# Side-chain swaps in an antibody Fv against CowN

The target was the N₂-fixation sustaining protein CowN from *Arcobacter nitrofigilis*.

Target sequence: MSNFEIRVNESYESFKNIDCFENACVVIDNMLRVLENPKNMNIYWKKIVPMIPKAYYDRDPKSDTKEELLYLVCSNSFYLDELFEKAEDEQAINALSKCEQECC

Starting Fv, numbered sequentially along each chain: VH: QVQLQQSGPRLVRPSQTLSLTCAISGDSITNKDVGWNWIRQSPSRGLEWLGYTLFGKRVFNDYAVSVKSRITVNPDTSRNQFTLQLNSVTPEDTALYYCARVVKKSRSLYWGQGTLVTVSS VL: QSALTQPASVSGSPGQSITISCTGTSSDIGDMEYLSWYQQHPDKAPKVLLYYASTRHSGVSSRFSGSKSGNTASLTISGLQAEDQADYHCSSLLPNNRRVFGGGTKLTVL

The predicted pose of the binder on its target:
């Protein structure tokens, strides 16, 4: 378990029509799909993949690990951006950008 | 040019709280593409990453295990700055403290000028 | 125990080439892809020389070059000059935007 903190920025009034759990899941869907190509896998991703919390696999937005999923996406956006850009994967790039803009 | 200007007291007594401020010019604390970090340097331990804040729709913080129980890093959007608070200091916390900016693209550190903080009776 | 190990000191004469190593001791470091090098003169803040192990920051002399192999990155300074006398630090980005530093290397120009 990482010892991170997340606080919602109270000056932003509305997450209406924004599903941050789903946004994070879509980023991870794309990450795992991109990593199926061995050219994209490296030691960093071998370490990150085991960090994917149970909430993702269960697709359970009520899971006690859903904040860990959002943290994983938002705190690793530097790595994810590079991964998706190098793969030239427009769907993954767009998924990351959406999650970053709406939820991070 | 982005500049980081540090301020804060240079002498702190044991058991007190060390508080430092890093003012930002040429960029915004709200820049989602930037991480805002604190690092310290001492002769015995060299450079030591302490923690960061990422500001956006959410504020994300993470800290080095060695200071996790005593540290807080907070953004201040009204003054375009971020702060370090380190509680319950001991002489082991004597160090040169730096704030630093990390740009997503290069992932490299761009450092403030440093503030020498002495923890002594 | 630092997650990145550097020699404590290295020396060279003007005009020579020297190499400073940075070796990862933790599985979290990976293959040095996100390794950066910083130069620090006395009483100054560190300044970036290289990132991504070998990419020179804008304005950095081509005398500074970097390489990596496995869990070791290397900084090479060719045509050594007196002003190269400084401390040199490696740093790596870790998962979750965390960061580590090597212990630093003091370069003496004889």
């Amino acid at each position: 378990m990482s010892n991170f903190e997340i606080r919602v920025n109270e000056s932003y009034e509305s997450f209406k029509n924004i599903d941050c759990f789903e946004n994070a899941c879509v980023v991870i869907d794309n990450m795992l799909r991109v990593l199926e190509n061995p050219k994209n896998m490296n030691i960093y991703w071998k370490k990150i993949v085991p960090m994917i919390p149970k909430a993702y696999y269960d697709r359970d937005p009520k899971s006690d690990t859903k904040e860990e999923l959002l943290y994983l996406v938002c705190s690793n956006s530097f790595y994810l951006d590079e991964l998706f850009e190098k793969a030239e994967d427009e769907q993954a790039i767009n998924a990351l950008s959406k999650c970053e803009q709406e939820c991070c | 040019q982005v500049q980081l200007q540090q301020s804060g007291p240079r002498l702190v007594r044991p058991s007190q709280t060390l508080s430092l401020t890093c003012a930002i010019s040429g960029d915004s604390i709200t820049n989602k593409d930037v991480g805002w970090n604190w690092i310290r340097q001492s002769p015995s331990r060299g450079l030591e990453w302490l923690g960061y804040t990422l500001f956006g729709k959410r504020v994300f913080n993470d800290y080095a295990v060695s200071v996790k129980s005593r540290i807080t890093v907070n953004p201040d959007t009204s003054r375009n700055q971020f702060t370090l608070q380190l509680n319950s200091v001991t002489p082991e916390d004597t160090a040169l403290y730096y704030c630093a900016r990390v740009v997503k693209k290069s992932r490299s550190l761009y450092w403030g000028q440093g503030t020498l903080v002495t923890v002594s009776s | 125990q630092s997650a990145l190990t550097q020699p404590a000191s290295v020396s060279g004469s003007p005009g020579q080439s020297i190499t400073i190593s940075c070796t990862g001791t933790s599985s979290d470091i990976g293959d040095m892809e996100y390794l950066s090098w910083y130069q620090q003169h006395p009483d100054k803040a560190p300044k970036v020389l290289l990132y991504y192990a070998s990419t020179r920051h804008s304005g950095v002399s081509s005398r500074f070059s970097g390489s990596k192999s496995g869990n070791t990155a290397s900084l090479t300074i060719s045509g050594l000059q007196a002003e190269d006398q400084a401390d040199y630090h490696c740093s790596s980005l870790l998962p979750n935007n965390r960061r580590v530093f090597g212990g630093g290397t003091k370069l003496t120009v004889l």

Every structure, gain, loss and neutral effect described here was computed, not measured.

## Mutant 1: light p.Asp28Tyr

Light Asp28, in CDR-L1, only grazed target Lys47. Swapping it for tyrosine was predicted to be neutral, so the starting Fv remained the template, the design on which the next mutant was built. The tyrosine found no lasting partner, suggesting that this position lay too near the rim to matter much.

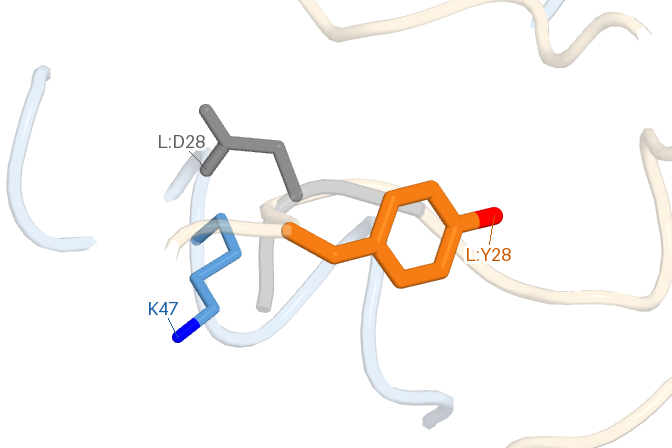
Light p.Asp28Tyr beside target Lys47, with the old side chain gray, the new one orange and the target blue. The close-ups each come from a single predicted structure, whose polar contacts are dashed; some don't hold up in repeat predictions, and the text doesn't count them.

## Mutant 2: heavy p.Arg107Asn and light p.Asp28Val

Heavy Arg107, in CDR-H3, lay against target Phe78, hydrogen-bonded to its backbone and formed a salt bridge with target Glu82. It became asparagine, while the peripheral light Asp28 became valine. The pair was probably inferior by the score and was set aside.

Heavy Asn107 touched and hydrogen-bonded to target Tyr79 instead, and light Val28 made no stable contact. A side chain too short to reach target Phe78 was a plausible cause, although the swaps were not separated.

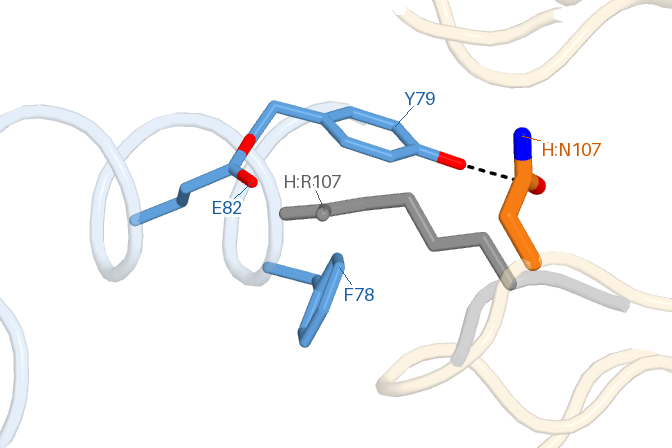
Heavy p.Arg107Asn with target Phe78, Tyr79 and Glu82.

## Mutant 3: heavy p.Lys57Pro

In CDR-H2, heavy Lys57 made main-chain hydrogen bonds with target Asn9 and Cys104 and rested against target Tyr12, Phe15, Glu102 and Cys103. With proline there, computed binding went down, and the template stood.

Proline kept the bond to target Asn9 but lost that to Cys104, as might be expected of a residue without an amide hydrogen. Neighbouring heavy Arg58 also lost its bond to the target Cys103 backbone, so a looser hold on the target's C-terminus may have been the cost in this template.

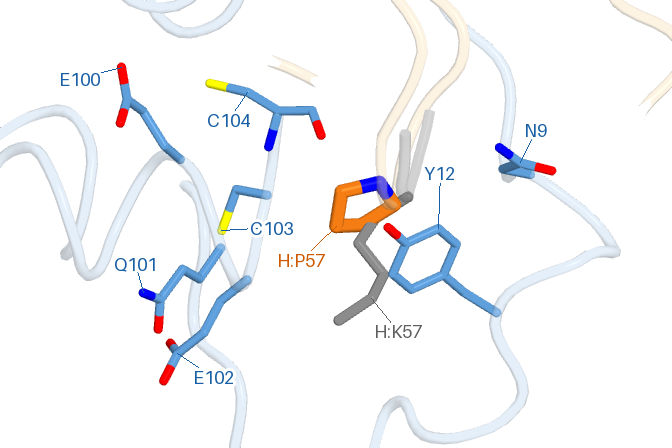
Heavy p.Lys57Pro with target Asn9, Tyr12 and Glu100 through Cys104.

## Mutant 4: light p.Glu33Tyr

Light Glu33, in CDR-L1, formed a salt bridge with target Lys86 but also sat near the like charge of target Glu82. The tyrosine mutant was a poorer predicted binder and was dropped.

The tyrosine leaned on target Glu82 and hydrogen-bonded to it. The bridge to target Lys86 disappeared, as did that between heavy Arg107 and target Glu82. Perhaps the bulky ring disturbed this polar patch by more than the relief of repulsion was worth.

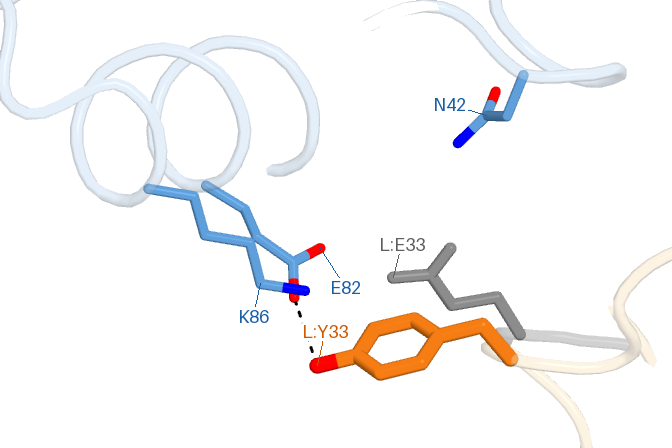
Light p.Glu33Tyr with target Asn42, Glu82 and Lys86.

## Mutant 5: heavy p.Arg107Tyr and light p.Pro95Trp

Aromatics replaced both heavy Arg107, the partner of target Phe78 and Glu82, and light Pro95 in CDR-L3, which nestled against target Tyr44, Ile48 and Met51. Computed binding went down steeply, and neither swap was kept.

The complex could not be modelled reliably, leaving no new contacts to interpret. Tryptophan may have been too large for the proline's niche, and tyrosine removed a positive charge from CDR-H3, but either swap or both could have been responsible.

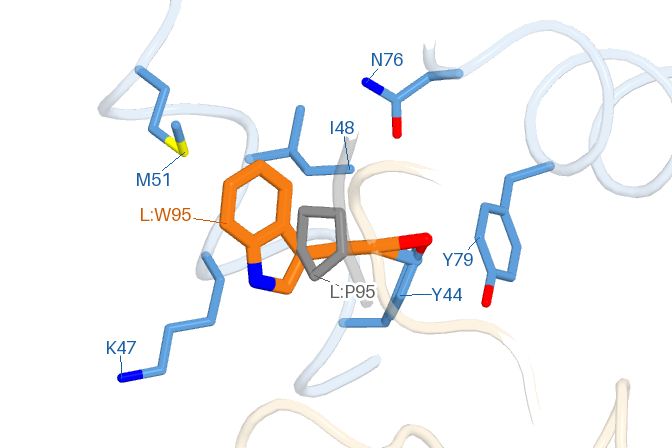
Light p.Pro95Trp with target residues including Tyr44, Ile48 and Met51.

## Mutant 6: heavy p.Arg107Lys

This swap kept the charge of heavy Arg107 but removed the guanidinium group from beside target Phe78 and Glu82. It was predicted to be beneficial, and the mutant became the template.

Lysine preserved the arginine's interactions and also lay against target Tyr79. Elsewhere, heavy Phe60 reached target Leu70 and heavy Lys104 reached target Asp81. The slimmer side chain probably fitted better along the aromatic rings while still delivering a hydrogen-bond donor to the target backbone.

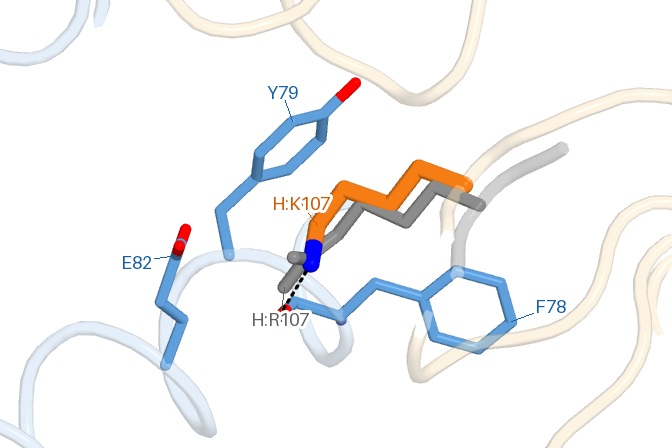
Heavy p.Arg107Lys with target Phe78, Tyr79 and Glu82.

## Mutant 7: heavy p.Leu54Ser and p.Val59Glu

Both swaps fell in CDR-H2, where heavy Leu54 touched target Ser75 and heavy Val59 lay against target Arg7, paired with it backbone to backbone. The mutant was inferior by the score and went no further.

Heavy Glu59 added a salt bridge to target Arg7, but heavy Ser54 had no persistent contact, and heavy Gly56 and Lys57 lost their backbone bonds to target Asn9. The new charge pair apparently could not make up for lost packing and main-chain pairing.

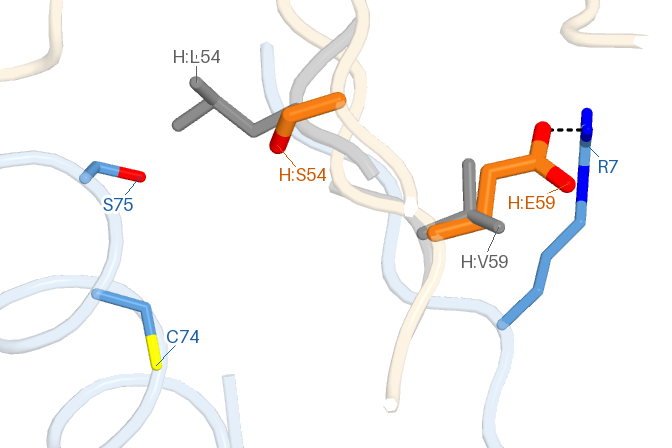
Heavy p.Val59Glu and p.Leu54Ser with target Arg7, Cys74 and Ser75.

## Mutant 8: light p.Gly30Leu

Light Gly30, in CDR-L1, made only glancing contact with target Ile43. With leucine in its place, computed binding went up slightly, and the swap entered the template.

The leucine itself merely brushed target Ile43 and Lys47. However, the light Ile29 backbone now hydrogen-bonded to target Lys47, and light Asp31 settled against target Ile43 and bonded to its backbone. The benefit therefore seemed indirect, arising from how the loop sat.

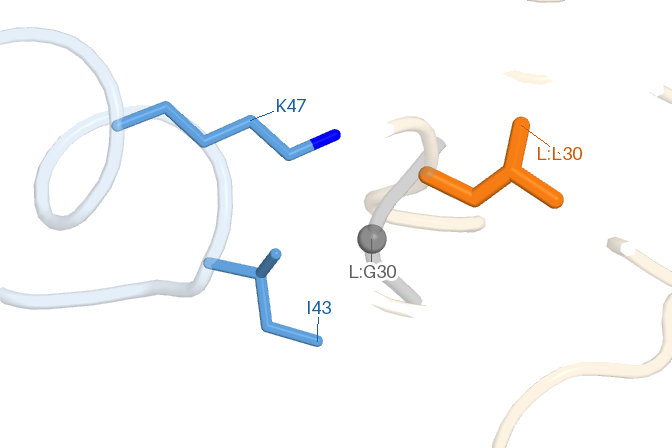
Light p.Gly30Leu with target Ile43 and Lys47.

## Mutant 9: heavy p.Lys32Arg and p.Val34Tyr

In CDR-H1, heavy Lys32 skimmed target Phe78 and Glu100, and heavy Val34 just reached the same phenylalanine. Enlarging both was predicted to be deleterious, so the template was unchanged.

Heavy Arg32 pressed against target Glu100 and Gln101, while heavy Tyr34 stayed marginal. Hydrogen bonds from heavy Tyr52 to target Tyr71 and from heavy Asn61 to target Arg7 were lost, hinting that the added bulk had displaced the CDR-H2 region.

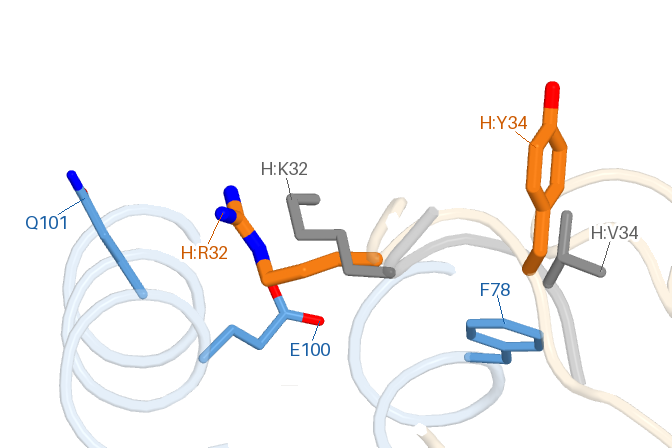
Heavy p.Lys32Arg and p.Val34Tyr with target Phe78, Glu100 and Gln101.

## Mutant 10: heavy p.Lys32Arg and light p.Leu93Val

Arginine again replaced the loosely engaged heavy Lys32, this time alongside a trimming of light Leu93, which met target Tyr79 from CDR-L3. The result was a slightly better predicted binder, and both swaps were carried forward.

Light Val93 contacted target Tyr44 as well as Tyr79, whereas heavy Arg32 only grazed target Phe78. The valine looked the likelier contributor, though it was not tested alone. Heavy Lys107 lost its salt bridge to target Glu82, which suggested that this bridge was dispensable.

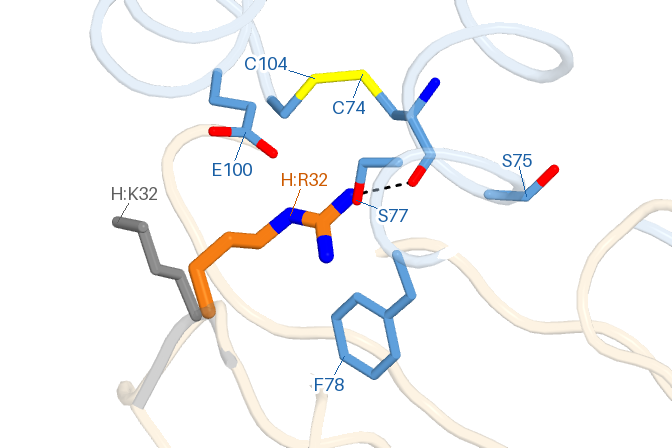
Heavy p.Lys32Arg with target residues including Phe78 and Glu100.

## Mutant 11: heavy p.Val103Ser and light p.Met32Tyr

Heavy Val103, in CDR-H3, scarcely reached target Phe78, and light Met32, in CDR-L1, had no regular partner. Computed binding stayed about level after the swaps, and neither was retained. The serine and tyrosine were as uninvolved as their predecessors, which probably explained why such different chemistry was tolerated.

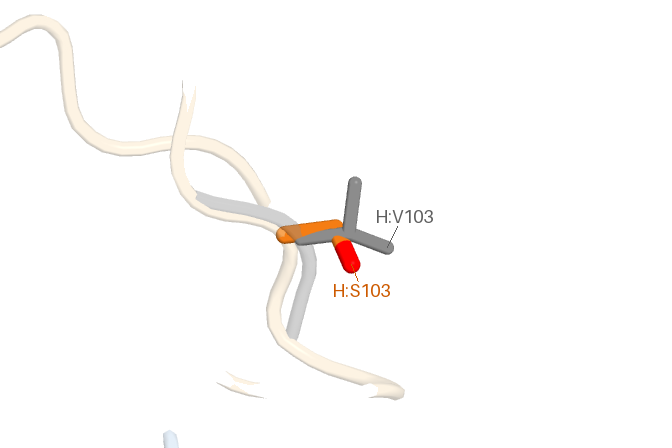
Heavy p.Val103Ser, with no target residue near enough to be drawn.

## Mutant 12: heavy p.Arg32Lys and p.Lys57Pro

Heavy Arg32, at the fringe of target Phe78, reverted to lysine. Proline replaced heavy Lys57, which in this template made backbone bonds with target Asn9 and Cys104 and touched target Gln101, Cys103 and Cys104. The mutant was superior by the score and became the template.

Heavy Lys32 remained peripheral. Heavy Pro57 lay along target Gln101 through Cys104, and its backbone now paired with target Arg7, while heavy Leu54 gained contact with target Phe78. In mutant 3, the same proline had stayed paired with target Asn9 and was predicted to be deleterious. A different strand register may have accommodated it here, but its effect was not separated from that of the reversion.

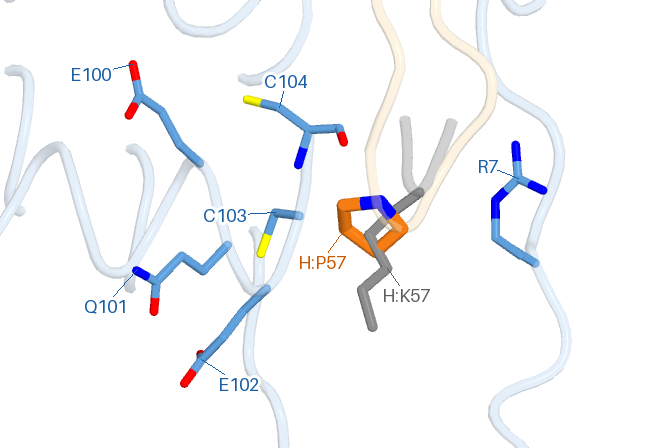
Heavy p.Lys57Pro with target Arg7 and Glu100 through Cys104.

## Mutant 13: heavy p.Lys32Leu

The restored heavy Lys32 lightly brushed target Phe78 and Gln101. Leucine was predicted to be neutral, so lysine stayed. The leucine sat against target Gln101, and nearby CDR-H2 traded some contacts for others. A positive charge did not appear necessary at this position.

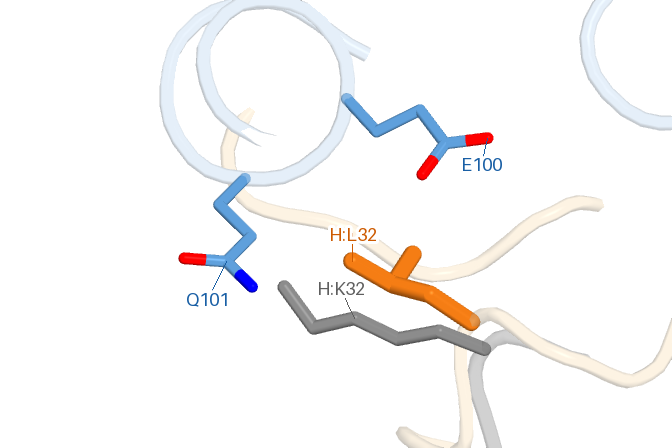
Heavy p.Lys32Leu with target Glu100 and Gln101.

## Mutant 14: heavy p.Asp33Asn and light p.Asn97Ser

Heavy Asp33, in CDR-H1, hardly met target Phe78. Light Asn97, in CDR-L3, rested on target Tyr79 and hydrogen-bonded through its backbone to target Tyr44. Computed binding went down when both were swapped, and the template held.

Heavy Asn33 remained marginal, while light Ser97 kept the old contacts and added a bond to the target Ser75 backbone. These local contacts did not explain the decline, although light Asn96 losing its contact with target Tyr71 may have contributed.

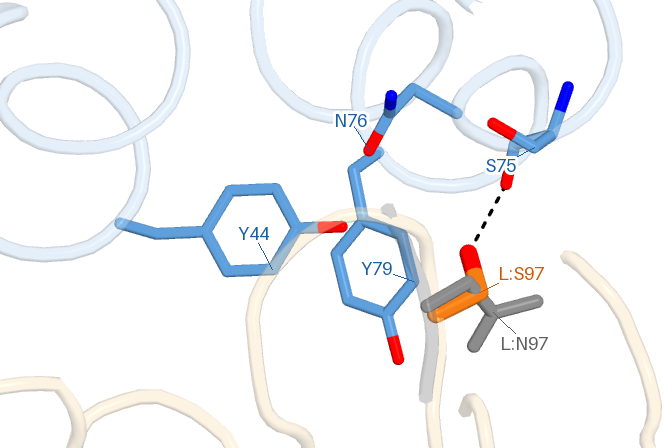
Light p.Asn97Ser with target Tyr44, Ser75, Asn76 and Tyr79.

## Mutant 15: light p.Glu33His

Light Glu33 still bridged to target Lys86 near target Glu82, and in this template also hydrogen-bonded to target Asn42. The histidine mutant was about equal by the score and was not adopted.

Histidine exchanged those interactions for a hydrogen bond to target Glu82, plausibly balancing lost attraction against relieved repulsion. Since it too gave up the bridge to target Lys86, tyrosine's earlier penalty may have owed more to size, though the templates differed.

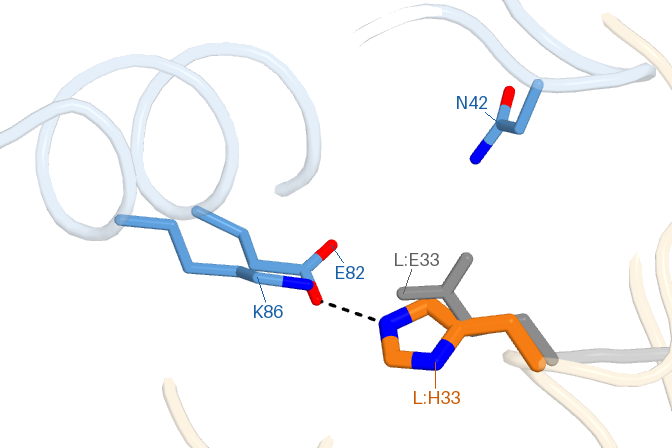
Light p.Glu33His with target Asn42, Glu82 and Lys86.

## The final template and what CowN favored

Mutant 12 was the best overall and a far better predicted binder than the starting Fv. It carried heavy p.Lys57Pro and p.Arg107Lys with light p.Gly30Leu and p.Leu93Val.

Final Fv: VH: QVQLQQSGPRLVRPSQTLSLTCAISGDSITNKDVGWNWIRQSPSRGLEWLGYTLFGPRVFNDYAVSVKSRITVNPDTSRNQFTLQLNSVTPEDTALYYCARVVKKSKSLYWGQGTLVTVSS VL: QSALTQPASVSGSPGQSITISCTGTSSDILDMEYLSWYQQHPDKAPKVLLYYASTRHSGVSSRFSGSKSGNTASLTISGLQAEDQADYHCSSVLPNNRRVFGGGTKLTVL

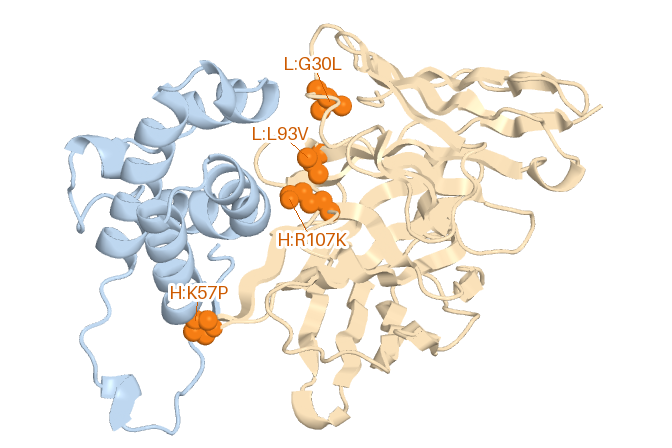
The whole final complex, with the target pale blue, the binder pale orange and side chains that differ from the start as orange spheres.

The predictions favored a CDR-H2 that paired main chain to main chain with the target's N-terminal segment. Heavy Pro57, Val59 and Asn61 ended opposite target Arg7, Glu5 and Asn3, a register two residues from the starting one. The long heavy Arg58 held the target's C-terminus, and the aromatic heavy Phe60 lay among target Phe4, Tyr71, Cys74 and Ser75.

On the helices, the models favored a hydrophobic heavy Leu54 against target Phe78 and a long, slim, positive side chain at heavy 107 along target Phe78 and Tyr79. CDR-L3 contributed compact residues: light Val93 by target Tyr44 and Tyr79, light Pro95 by target Lys47 and Met51, and the hydrogen-bonding light Asn96 and Asn97. In CDR-L1, light Tyr34 supplied both aromatic packing and hydrogen bonds, while light Leu30 seemed to help seat the loop against target Ile43.

Light 28 and 32 and heavy 32 and 103 appeared tolerant but offered little. The predictions disfavored tyrosine at light 33 and, with the caveat that these came in paired swaps, large aromatics at light 95, heavy 34 or heavy 107 and shorter side chains at heavy 54, light 97 and probably heavy 107. An added salt bridge did not rescue a mutant that lost backbone pairing, and proline at heavy 57 was favored only in a design where the strand register had shifted.